The binder, a nanobody, covers a patch on a bacterial DUF4160 domain-containing protein made up of a loop, a short strand and a helical stretch. This surface mixes nonpolar side chains with polar and positively charged ones.

Target sequence: MPTVFREAGFRFHFYSNEGNEPPHVHITGKGGEMKVWIPEMSVEFSYRLSASEQRKIISLVKKNLDLLLEKWNEFTGKKD

Starting nanobody: QVQLQESGGGLVQAGGSLRLSCAASGNSIVIIAMGWYRQAPGKEREFVASILQGGTTEYADSVKGRFTISRDNAKNTVYLQMNSLKPEDTAVYYCAVEALSLNSDEGIYIYWGQGTQVTVSS

The two are predicted to dock like this:
């Protein structure tokens, strides 16, 4: 369950049990959770997050997109 | 950039209903939210309703319980069902799309439709 970073009261992380899913990030905090596919930034689900929180999360995912993709590849053992 | 295709609107009696729709398209963009603002003559443009990519909705107090916003994610299309219309709802309704460009580090932009007249007669 590696954390890539924390910001604005949210933890941006991966889960350990990936079965060949495409790259994505989980965001947890403030009693809610969100799953976002990367690099396309489509929202798989959002749970107990306000509209303001969701906008903030999406902005932070976009800002950190290169880092998230780099860490995803490192975590899943993909090269290049 | 985002291209918007608006439809719906028109003239309706008080107590009646209308349904607006707005379809958005564009390359290398992420649509954060879709919705409507409205502007009556001599007034500032005001928020009406929005729906986020994940389904969360927001409504102005003046329309809660009467208007329902929904979306079809496959078509990038948003719908506004307007029920129990009042003369005070008379305005030009502008589709608004909040989006990010995947090819830029700029923030969220709002793209505006050309507007659809809604007239509610008493």
């Amino acid at each position: 369950m590696p954390t890539v970073f924390r910001e604005a009261g949210f933890r941006f992380h991966f889960y350990s049990n990936e079965g060949n899913e495409p790259p994505h990030v989980h965001i947890t905090g403030k009693g809610g959770e969100m799953k976002v596919w990367i690099p396309e930034m489509s929202v798989e689900f959002s749970y107990r997050l306000s509209a303001s929180e969701q906008r903030k999360i999406i902005s932070l995912v976009k800002k950190n997109l290169d880092l998230l993709l780099e860490k995803w590849n490192e975590f899943t053992g993909k090269k290049d | 950039q985002v291209q918007l295709q608006e439809s719906g609107g028109g003239l309706v009696q008080a107590g009646g209903s209308l349904r607006l729709s707005c379809a958005a398209s564009g390359n290398s963009i992420v649509i954060i939210a879709m919705g409507w603002y409205r502007q009556a003559p001599g007034k500032e443009r005001e928020f009406v309703a929005s729906i986020l990519q994940g389904g969360t909705t927001e409504y102005a107090d003046s329309v809660k319980g009467r208007f329902t916003i929904s979306r079809d994610n496959a078509k990038n299309t948003v719908y506004l069902q307007m029920n129990s219309l009042k003369p005070e709802d008379t305005a030009v309704y502008y589709c608004a799309v909040e989006a990010l460009s995947l090819n830029s580090d700029e923030g969220i932009y709002i793209y505006w439709g050309q507007g659809t007249q809604v007239t509610v007669s008493s």

Numbering runs sequentially along each chain, not by an antibody scheme. The target's loop includes Met41, Ser42 and Val43, its strand Phe45 and Ser46, and its helical stretch Ala51, Gln54, Arg55, Ile58, Ser59 and Lys62. All structures and binding changes here are computer predictions, not laboratory measurements. Each trial makes substitutions in the reference, the best nanobody design up to that point.

## Trial 1: position 32

Q: Does the Ile32 to Val variant show enhanced predicted affinity over the starting design?

A: Yes, enhanced, and it becomes the reference. In CDR1, Ile32 rests against target Ile58, whereas the smaller Val32 only grazes Ile58 and Arg55. Lighter contact does not itself explain a gain, though a shorter nonpolar side chain may let the surrounding loops settle better.

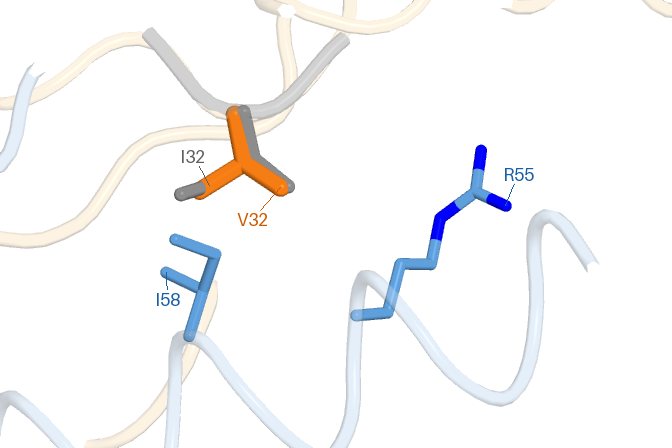
Ile32 to Val near target Arg55 and Ile58, with the old side chain gray, the new one orange and target residues blue. In every panel, a dashed line is a polar contact in that particular model; the discussion ignores those that don't recur across predictions.

## Trial 2: positions 32 and 98

Q: What consequence do Val32 to Phe and Glu98 to Leu have for predicted binding?

A: It becomes much weaker, so the reference stays. The variant cannot be placed reliably on the target. Leucine cannot make the salt bridge that Glu98 in CDR3 forms with target Arg55, and phenylalanine may crowd target Ile58. Either substitution could be responsible.

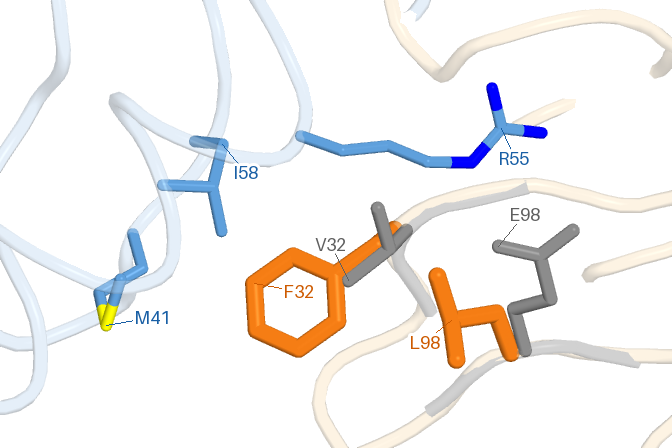
Glu98 to Leu and Val32 to Phe, laid onto the earlier pose, with target Met41, Arg55 and Ile58.

## Trial 3: position 28

Q: Can you tell me whether Ser28 to Asn is predicted to improve or worsen binding?

A: Neither; it looks neutral and is not kept. Neither side chain at this CDR1 position touches the target consistently, so exchanging one small polar group for another probably leaves the interface alone.

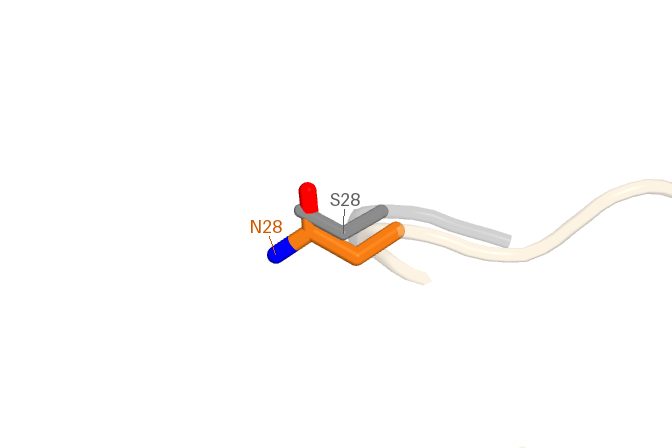
Ser28 to Asn, with no target residue near enough to draw.

## Trial 4: position 101

Q: Does the Ser101 to Asn variant show enhanced predicted affinity over the reference?

A: No, comparable, and the reference is unchanged. This CDR3 position only brushes target Lys62, whether it holds serine or asparagine.

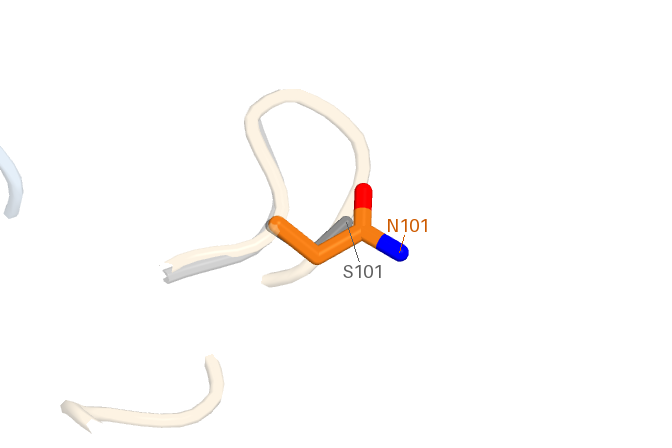
Ser101 to Asn, with no target residue near enough to draw.

## Trial 5: positions 98 and 100

Q: What happens to predicted binding with Glu98 to Trp and Leu100 to Phe?

A: It becomes much weaker, and both are discarded. No dependable complex emerges. In the reference, Glu98 pairs with target Arg55 and Leu100 lies against target Lys62. The aromatic replacements remove a negative charge and add bulk to CDR3, and the two effects cannot be separated here.

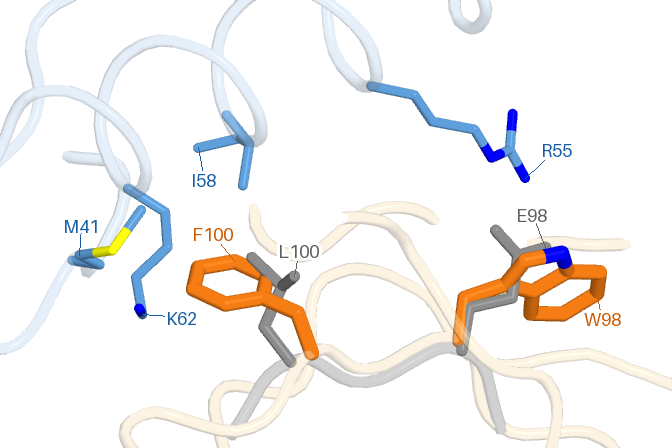
Leu100 to Phe and Glu98 to Trp, laid onto the earlier pose, with target Met41, Arg55, Ile58 and Lys62.

## Trial 6: positions 33, 54, 101 and 104

Q: Do Ala33 to Val, Gly54 to Ala, Ser101 to Asn and Ser104 to Thr together improve or worsen predicted binding?

A: They improve it, and all four enter the reference. Val33 presses against target Arg55, which alanine only skimmed. In CDR2, Gly54 grazed target Val43, while Ala54 sits against target Ser46. Asn101 still brushes target Lys62, and Thr104 preserves the backbone hydrogen bond to that lysine.

Elsewhere, the binder's Val32 closes onto target Ile58 and its Gln53 loses contact with target Ser42. Small additions of carbon plausibly fill gaps, but no single substitution can take the credit.

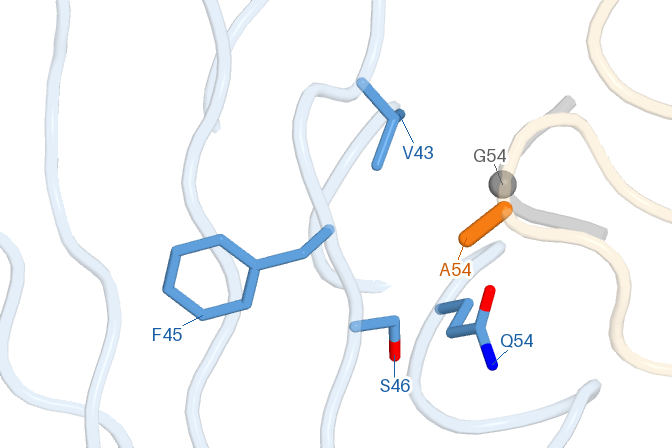
Gly54 to Ala with target Val43, Phe45, Ser46 and Gln54.

## Trial 7: positions 53 and 101

Q: Does the variant with Gln53 to Phe and Asn101 to Ser show enhanced predicted affinity?

A: No, greatly diminished; the reference stands. Gln53 hydrogen-bonds to the backbone of target Met41 and Val43. Phe53 lies against target Ser42 and Val43, but its ring cannot supply those bonds. The binder's Leu102 also shifts from target Lys62 to Glu40. Serine and asparagine at 101 looked equivalent in trial 4, so the lost hydrogen bonds are the likelier cause.

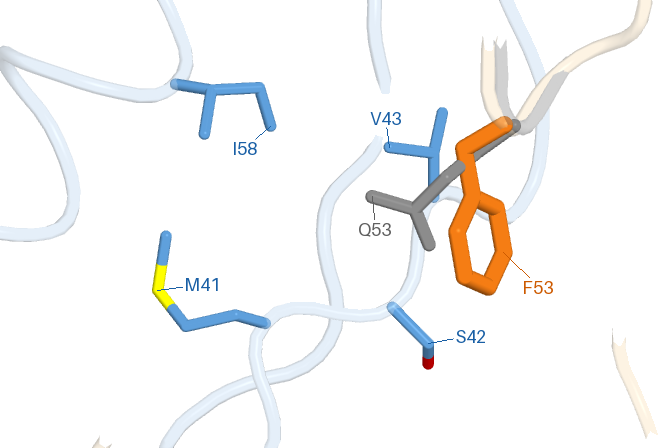
Gln53 to Phe with target Met41, Ser42, Val43 and Ile58.

## Trial 8: positions 31 and 109

Q: What consequence do Ile31 to Val and Tyr109 to Gln have for predicted binding?

A: It becomes stronger, and both are carried forward. Neither Val31 in CDR1 nor Gln109 in CDR3 has a lasting contact with the target, and nor did the residues they replace. The binder's Gln53 even loses its hydrogen bond to target Val43, while keeping the one to Met41. The contacts do not account for this gain.

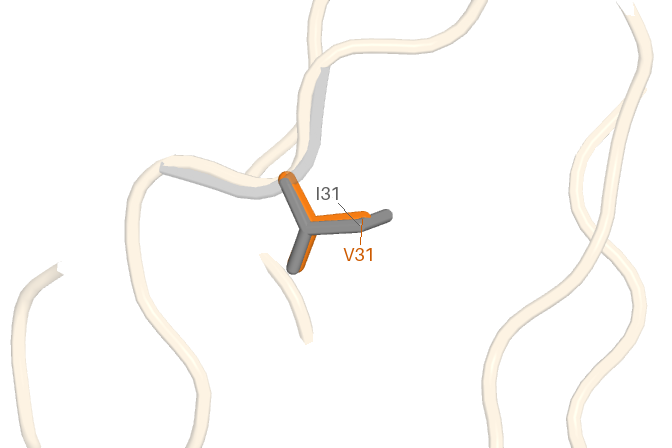
Ile31 to Val, with no target residue near enough to draw.

## Trial 9: positions 32, 52, 100 and 108

Q: Are Val32 to Thr, Leu52 to Lys, Leu100 to Asp and Ile108 to Leu predicted to improve or worsen binding?

A: They worsen it greatly, and none is kept. The binder's placement becomes uncertain. In the reference, Val32 meets target Ile58, Leu52 covers target Ala51 and Gln54, and Leu100 contacts target Met41 and Lys62. Ile108 only skims target Arg55 and Ser59. Putting polar or charged groups into the close nonpolar contacts probably costs more than the mild change at 108.

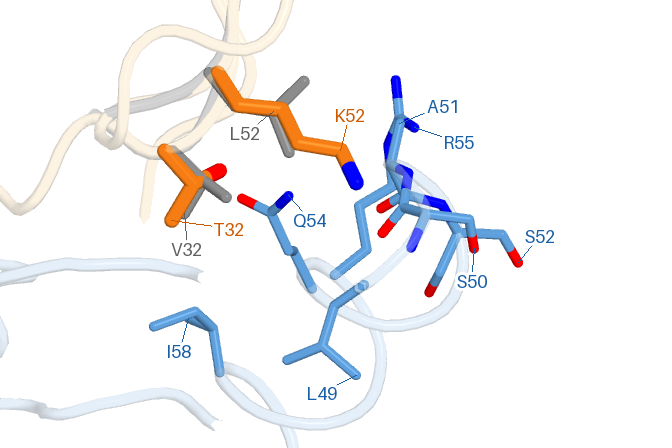
Leu52 to Lys and Val32 to Thr, laid onto the earlier pose, with target residues including Ala51, Gln54, Arg55 and Ile58.

## Trial 10: position 98

Q: Does the Glu98 to Ala variant show enhanced predicted affinity over the reference?

A: No, sharply diminished, so Glu98 stays. Alanine has neither the reach nor the charge to pair with target Arg55, and no trustworthy arrangement is found. Because this substitution stands alone, it points to the salt bridge as an anchor. Losing that bridge could also suffice to explain trials 2 and 5.

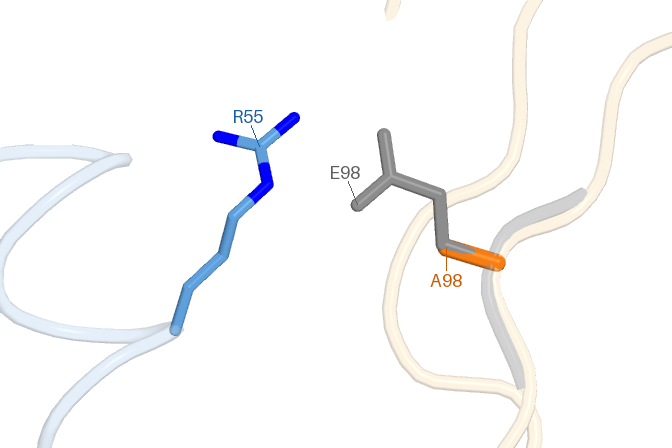
Glu98 to Ala, laid onto the earlier pose, with target Arg55.

## Trial 11: position 108

Q: What consequence does Ile108 to Leu have for predicted binding?

A: Essentially none, and the reference keeps isoleucine. Leu108 leans on target Arg55, where Ile108 only grazed Arg55 and Ser59. The binder's Asn101 gains a backbone hydrogen bond to target Lys62, but its Leu100 loses contact with target Met41. These shifts may cancel out.

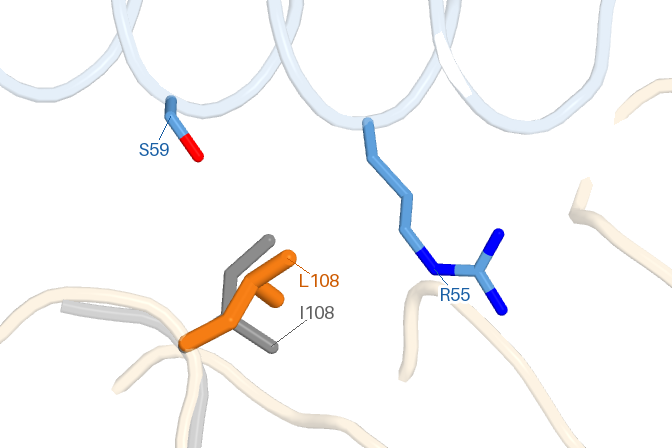
Ile108 to Leu with target Arg55 and Ser59.

## Trial 12: position 100

Q: Can you tell me whether Leu100 to Trp is expected to improve or worsen binding?

A: It worsens it considerably and is dropped. Leu100 fits against target Met41 and Lys62. Tryptophan keeps Lys62 and reaches Ile58 and Ser59 on the target's helix, but gives up Met41. The broad, rigid ring appears to suit this spot less well than leucine, despite its new contacts.

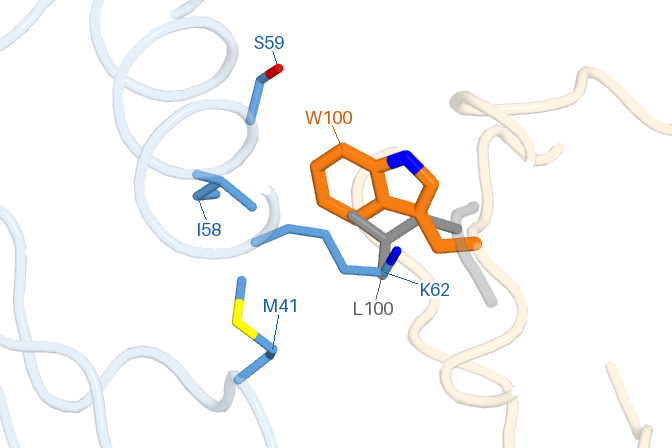
Leu100 to Trp with target Met41, Ile58, Ser59 and Lys62.

## Trial 13: position 32

Q: Does the Val32 to Gly variant show enhanced predicted affinity over the reference?

A: No, greatly diminished, and Val32 remains. The modelled complex is no longer reliable. Glycine removes the side chain that meets target Ile58 and may also loosen CDR1. Read alongside trial 1, this suggests a size optimum: valine does better than isoleucine, but some nonpolar bulk is needed.

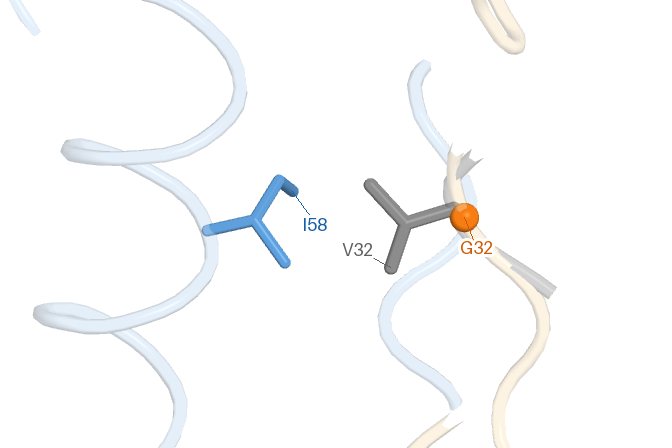
Val32 to Gly, laid onto the earlier pose, with target Ile58.

## Trial 14: positions 32, 56, 100 and 102

Q: How do Val32 to Ser, Thr56 to Asn, Leu100 to Tyr and Leu102 to Asn affect predicted binding?

A: It becomes far weaker, so the reference holds. No convincing docked position is found. The substitutions alter Val32's contact with target Ile58, Thr56's hydrogen bond to target Gln54, and both leucines lying against target Met41 and Lys62. Lost nonpolar contact is a plausible cause, but the blame cannot be divided.

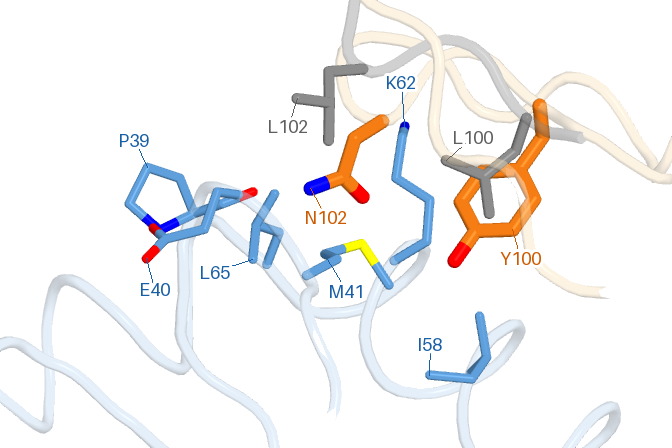
Leu100 to Tyr and Leu102 to Asn, laid onto the earlier pose, with target residues including Met41, Ile58 and Lys62.

## Trial 15: positions 52, 53, 98 and 102

Q: Do Leu52 to Met, Gln53 to Asp, Glu98 to Asp and Leu102 to Phe improve or worsen predicted binding?

A: They worsen it severely and are set aside. The binder has no well-defined place on the target. Asp98 keeps the charge but may be too short to reach target Arg55, and Asp53 lacks the amide that can donate a hydrogen bond to the backbone of target Met41. The other two substitutions reshape contacts with target Ala51 and Gln54, and with Met41 and Lys62. Any of the four could contribute.

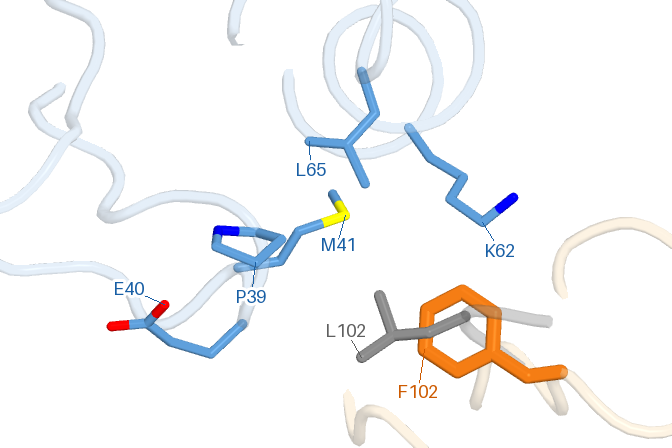
Leu102 to Phe, laid onto the earlier pose, with target Pro39, Glu40, Met41, Lys62 and Leu65.

## Trial 16: positions 30, 98, 102 and 108

Q: Does combining Val30 to Tyr, Glu98 to Arg, Leu102 to Arg and Ile108 to Leu enhance predicted affinity?

A: No, it is much diminished, and the reference is retained. The binder docks differently. Tyr30 leaves target Met41 for Phe45 and Glu18, hydrogen-bonding to the latter. Arg98 lies against target Tyr47, and Leu108 against Phe45 and Tyr47. Arg102 forms salt bridges with target Glu21 and Glu44 but sits near the like-charged Lys35.

In the original orientation, the new arginines would face target Arg55 and Lys62, so repulsion may drive the move.

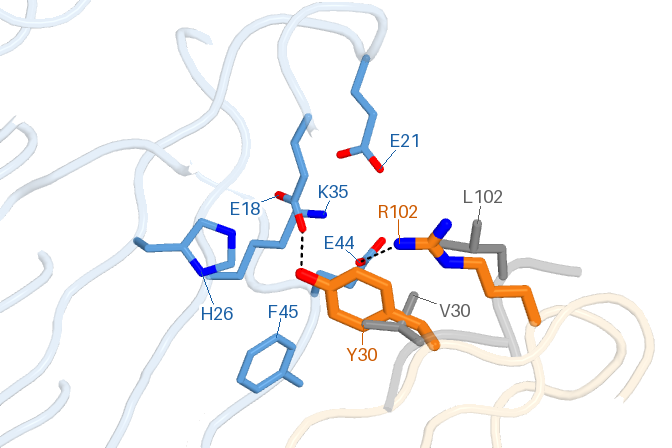
Leu102 to Arg and Val30 to Tyr, with the old binder laid onto the new pose, near target residues including Glu18, Glu21, Lys35, Glu44 and Phe45.

## Trial 17: positions 52 and 108

Q: What consequence do Leu52 to Ile and Ile108 to Val have for predicted binding?

A: It becomes much weaker, and neither is kept. Although both substitutions are conservative, the complex cannot be modelled with confidence. Isoleucine branches closer to the backbone and may not reproduce Leu52's fit against target Ala51 and Gln54. Ile108 only skims target Arg55 and Ser59, making 52 the likelier cause, though neither substitution is tested alone.

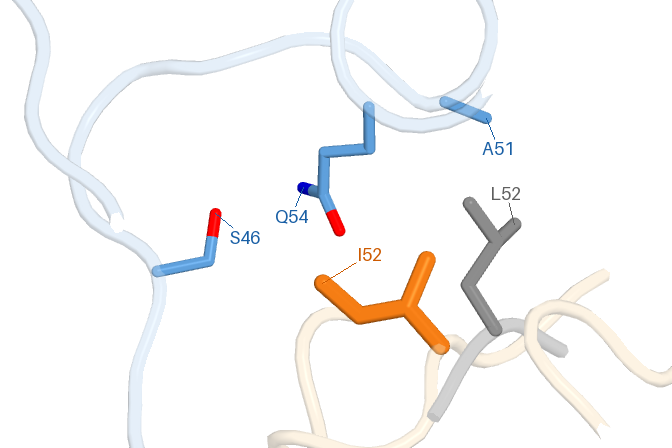
Leu52 to Ile with target Ser46, Ala51 and Gln54.

## Trial 18: position 100

Q: Can you tell me whether Leu100 to Tyr is predicted to improve or worsen binding?

A: It worsens it greatly, so Leu100 stays. Tyrosine touches target Met41 and Lys62 just as leucine does, so the contact partners alone do not explain the loss. Together with the tryptophan result, it suggests that this site prefers a compact aliphatic side chain to a ring.

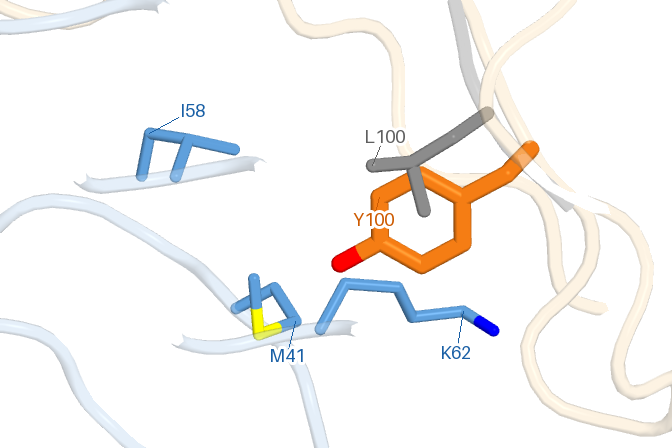
Leu100 to Tyr with target Met41, Ile58 and Lys62.

## What the target wants

The best design is the reference from trial 8, which has a confidently modelled interface and is predicted to bind far better than the start. It carries Ile31 to Val, Ile32 to Val, Ala33 to Val, Gly54 to Ala, Ser101 to Asn, Ser104 to Thr and Tyr109 to Gln.

Final sequence: QVQLQESGGGLVQAGGSLRLSCAASGNSIVVVVMGWYRQAPGKEREFVASILQAGTTEYADSVKGRFTISRDNAKNTVYLQMNSLKPEDTAVYYCAVEALNLNTDEGIQIYWGQGTQVTVSS

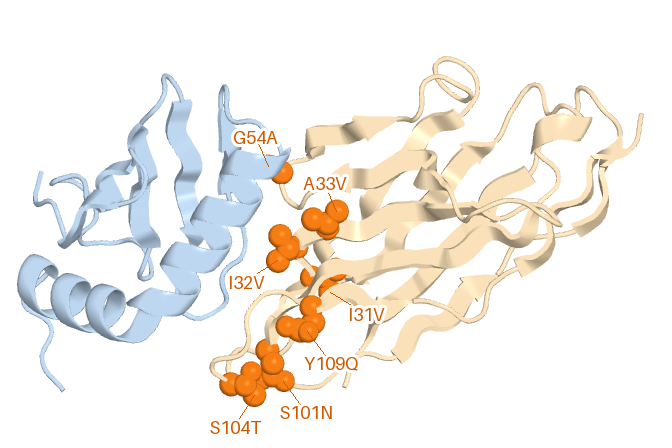
The whole final complex, with the target pale blue, the binder pale orange and side chains that differ from the start shown as orange spheres.

The predictions most clearly favor three binder residues, each tested by single substitutions: Glu98 to pair with target Arg55, a small nonpolar Val32 against target Ile58, and an aliphatic Leu100 against target Met41 and Lys62. Combined substitutions lend less direct support to Gln53 as a hydrogen-bonding partner for the target's loop backbone, Leu52 over target Ala51 and Gln54, and Leu102 against target Met41 and Lys62.

Other contacts in the favored design are modest in size, and their separate contributions are unknown. Binder Val30 meets target Met41, Val33 meets Arg55, and Ala54 meets Ser46. Binder Thr56 hydrogen-bonds to target Gln54, and Thr104 makes a backbone hydrogen bond to Lys62. Positions 28, 101 and 108 tolerate the mild substitutions tried singly.

The predictions disfavor removing the charge at 98, stripping the side chain from 32 and putting large rings at 100. More tentatively, they argue against polar groups in the nonpolar contacts and positive charges facing target Arg55 and Lys62.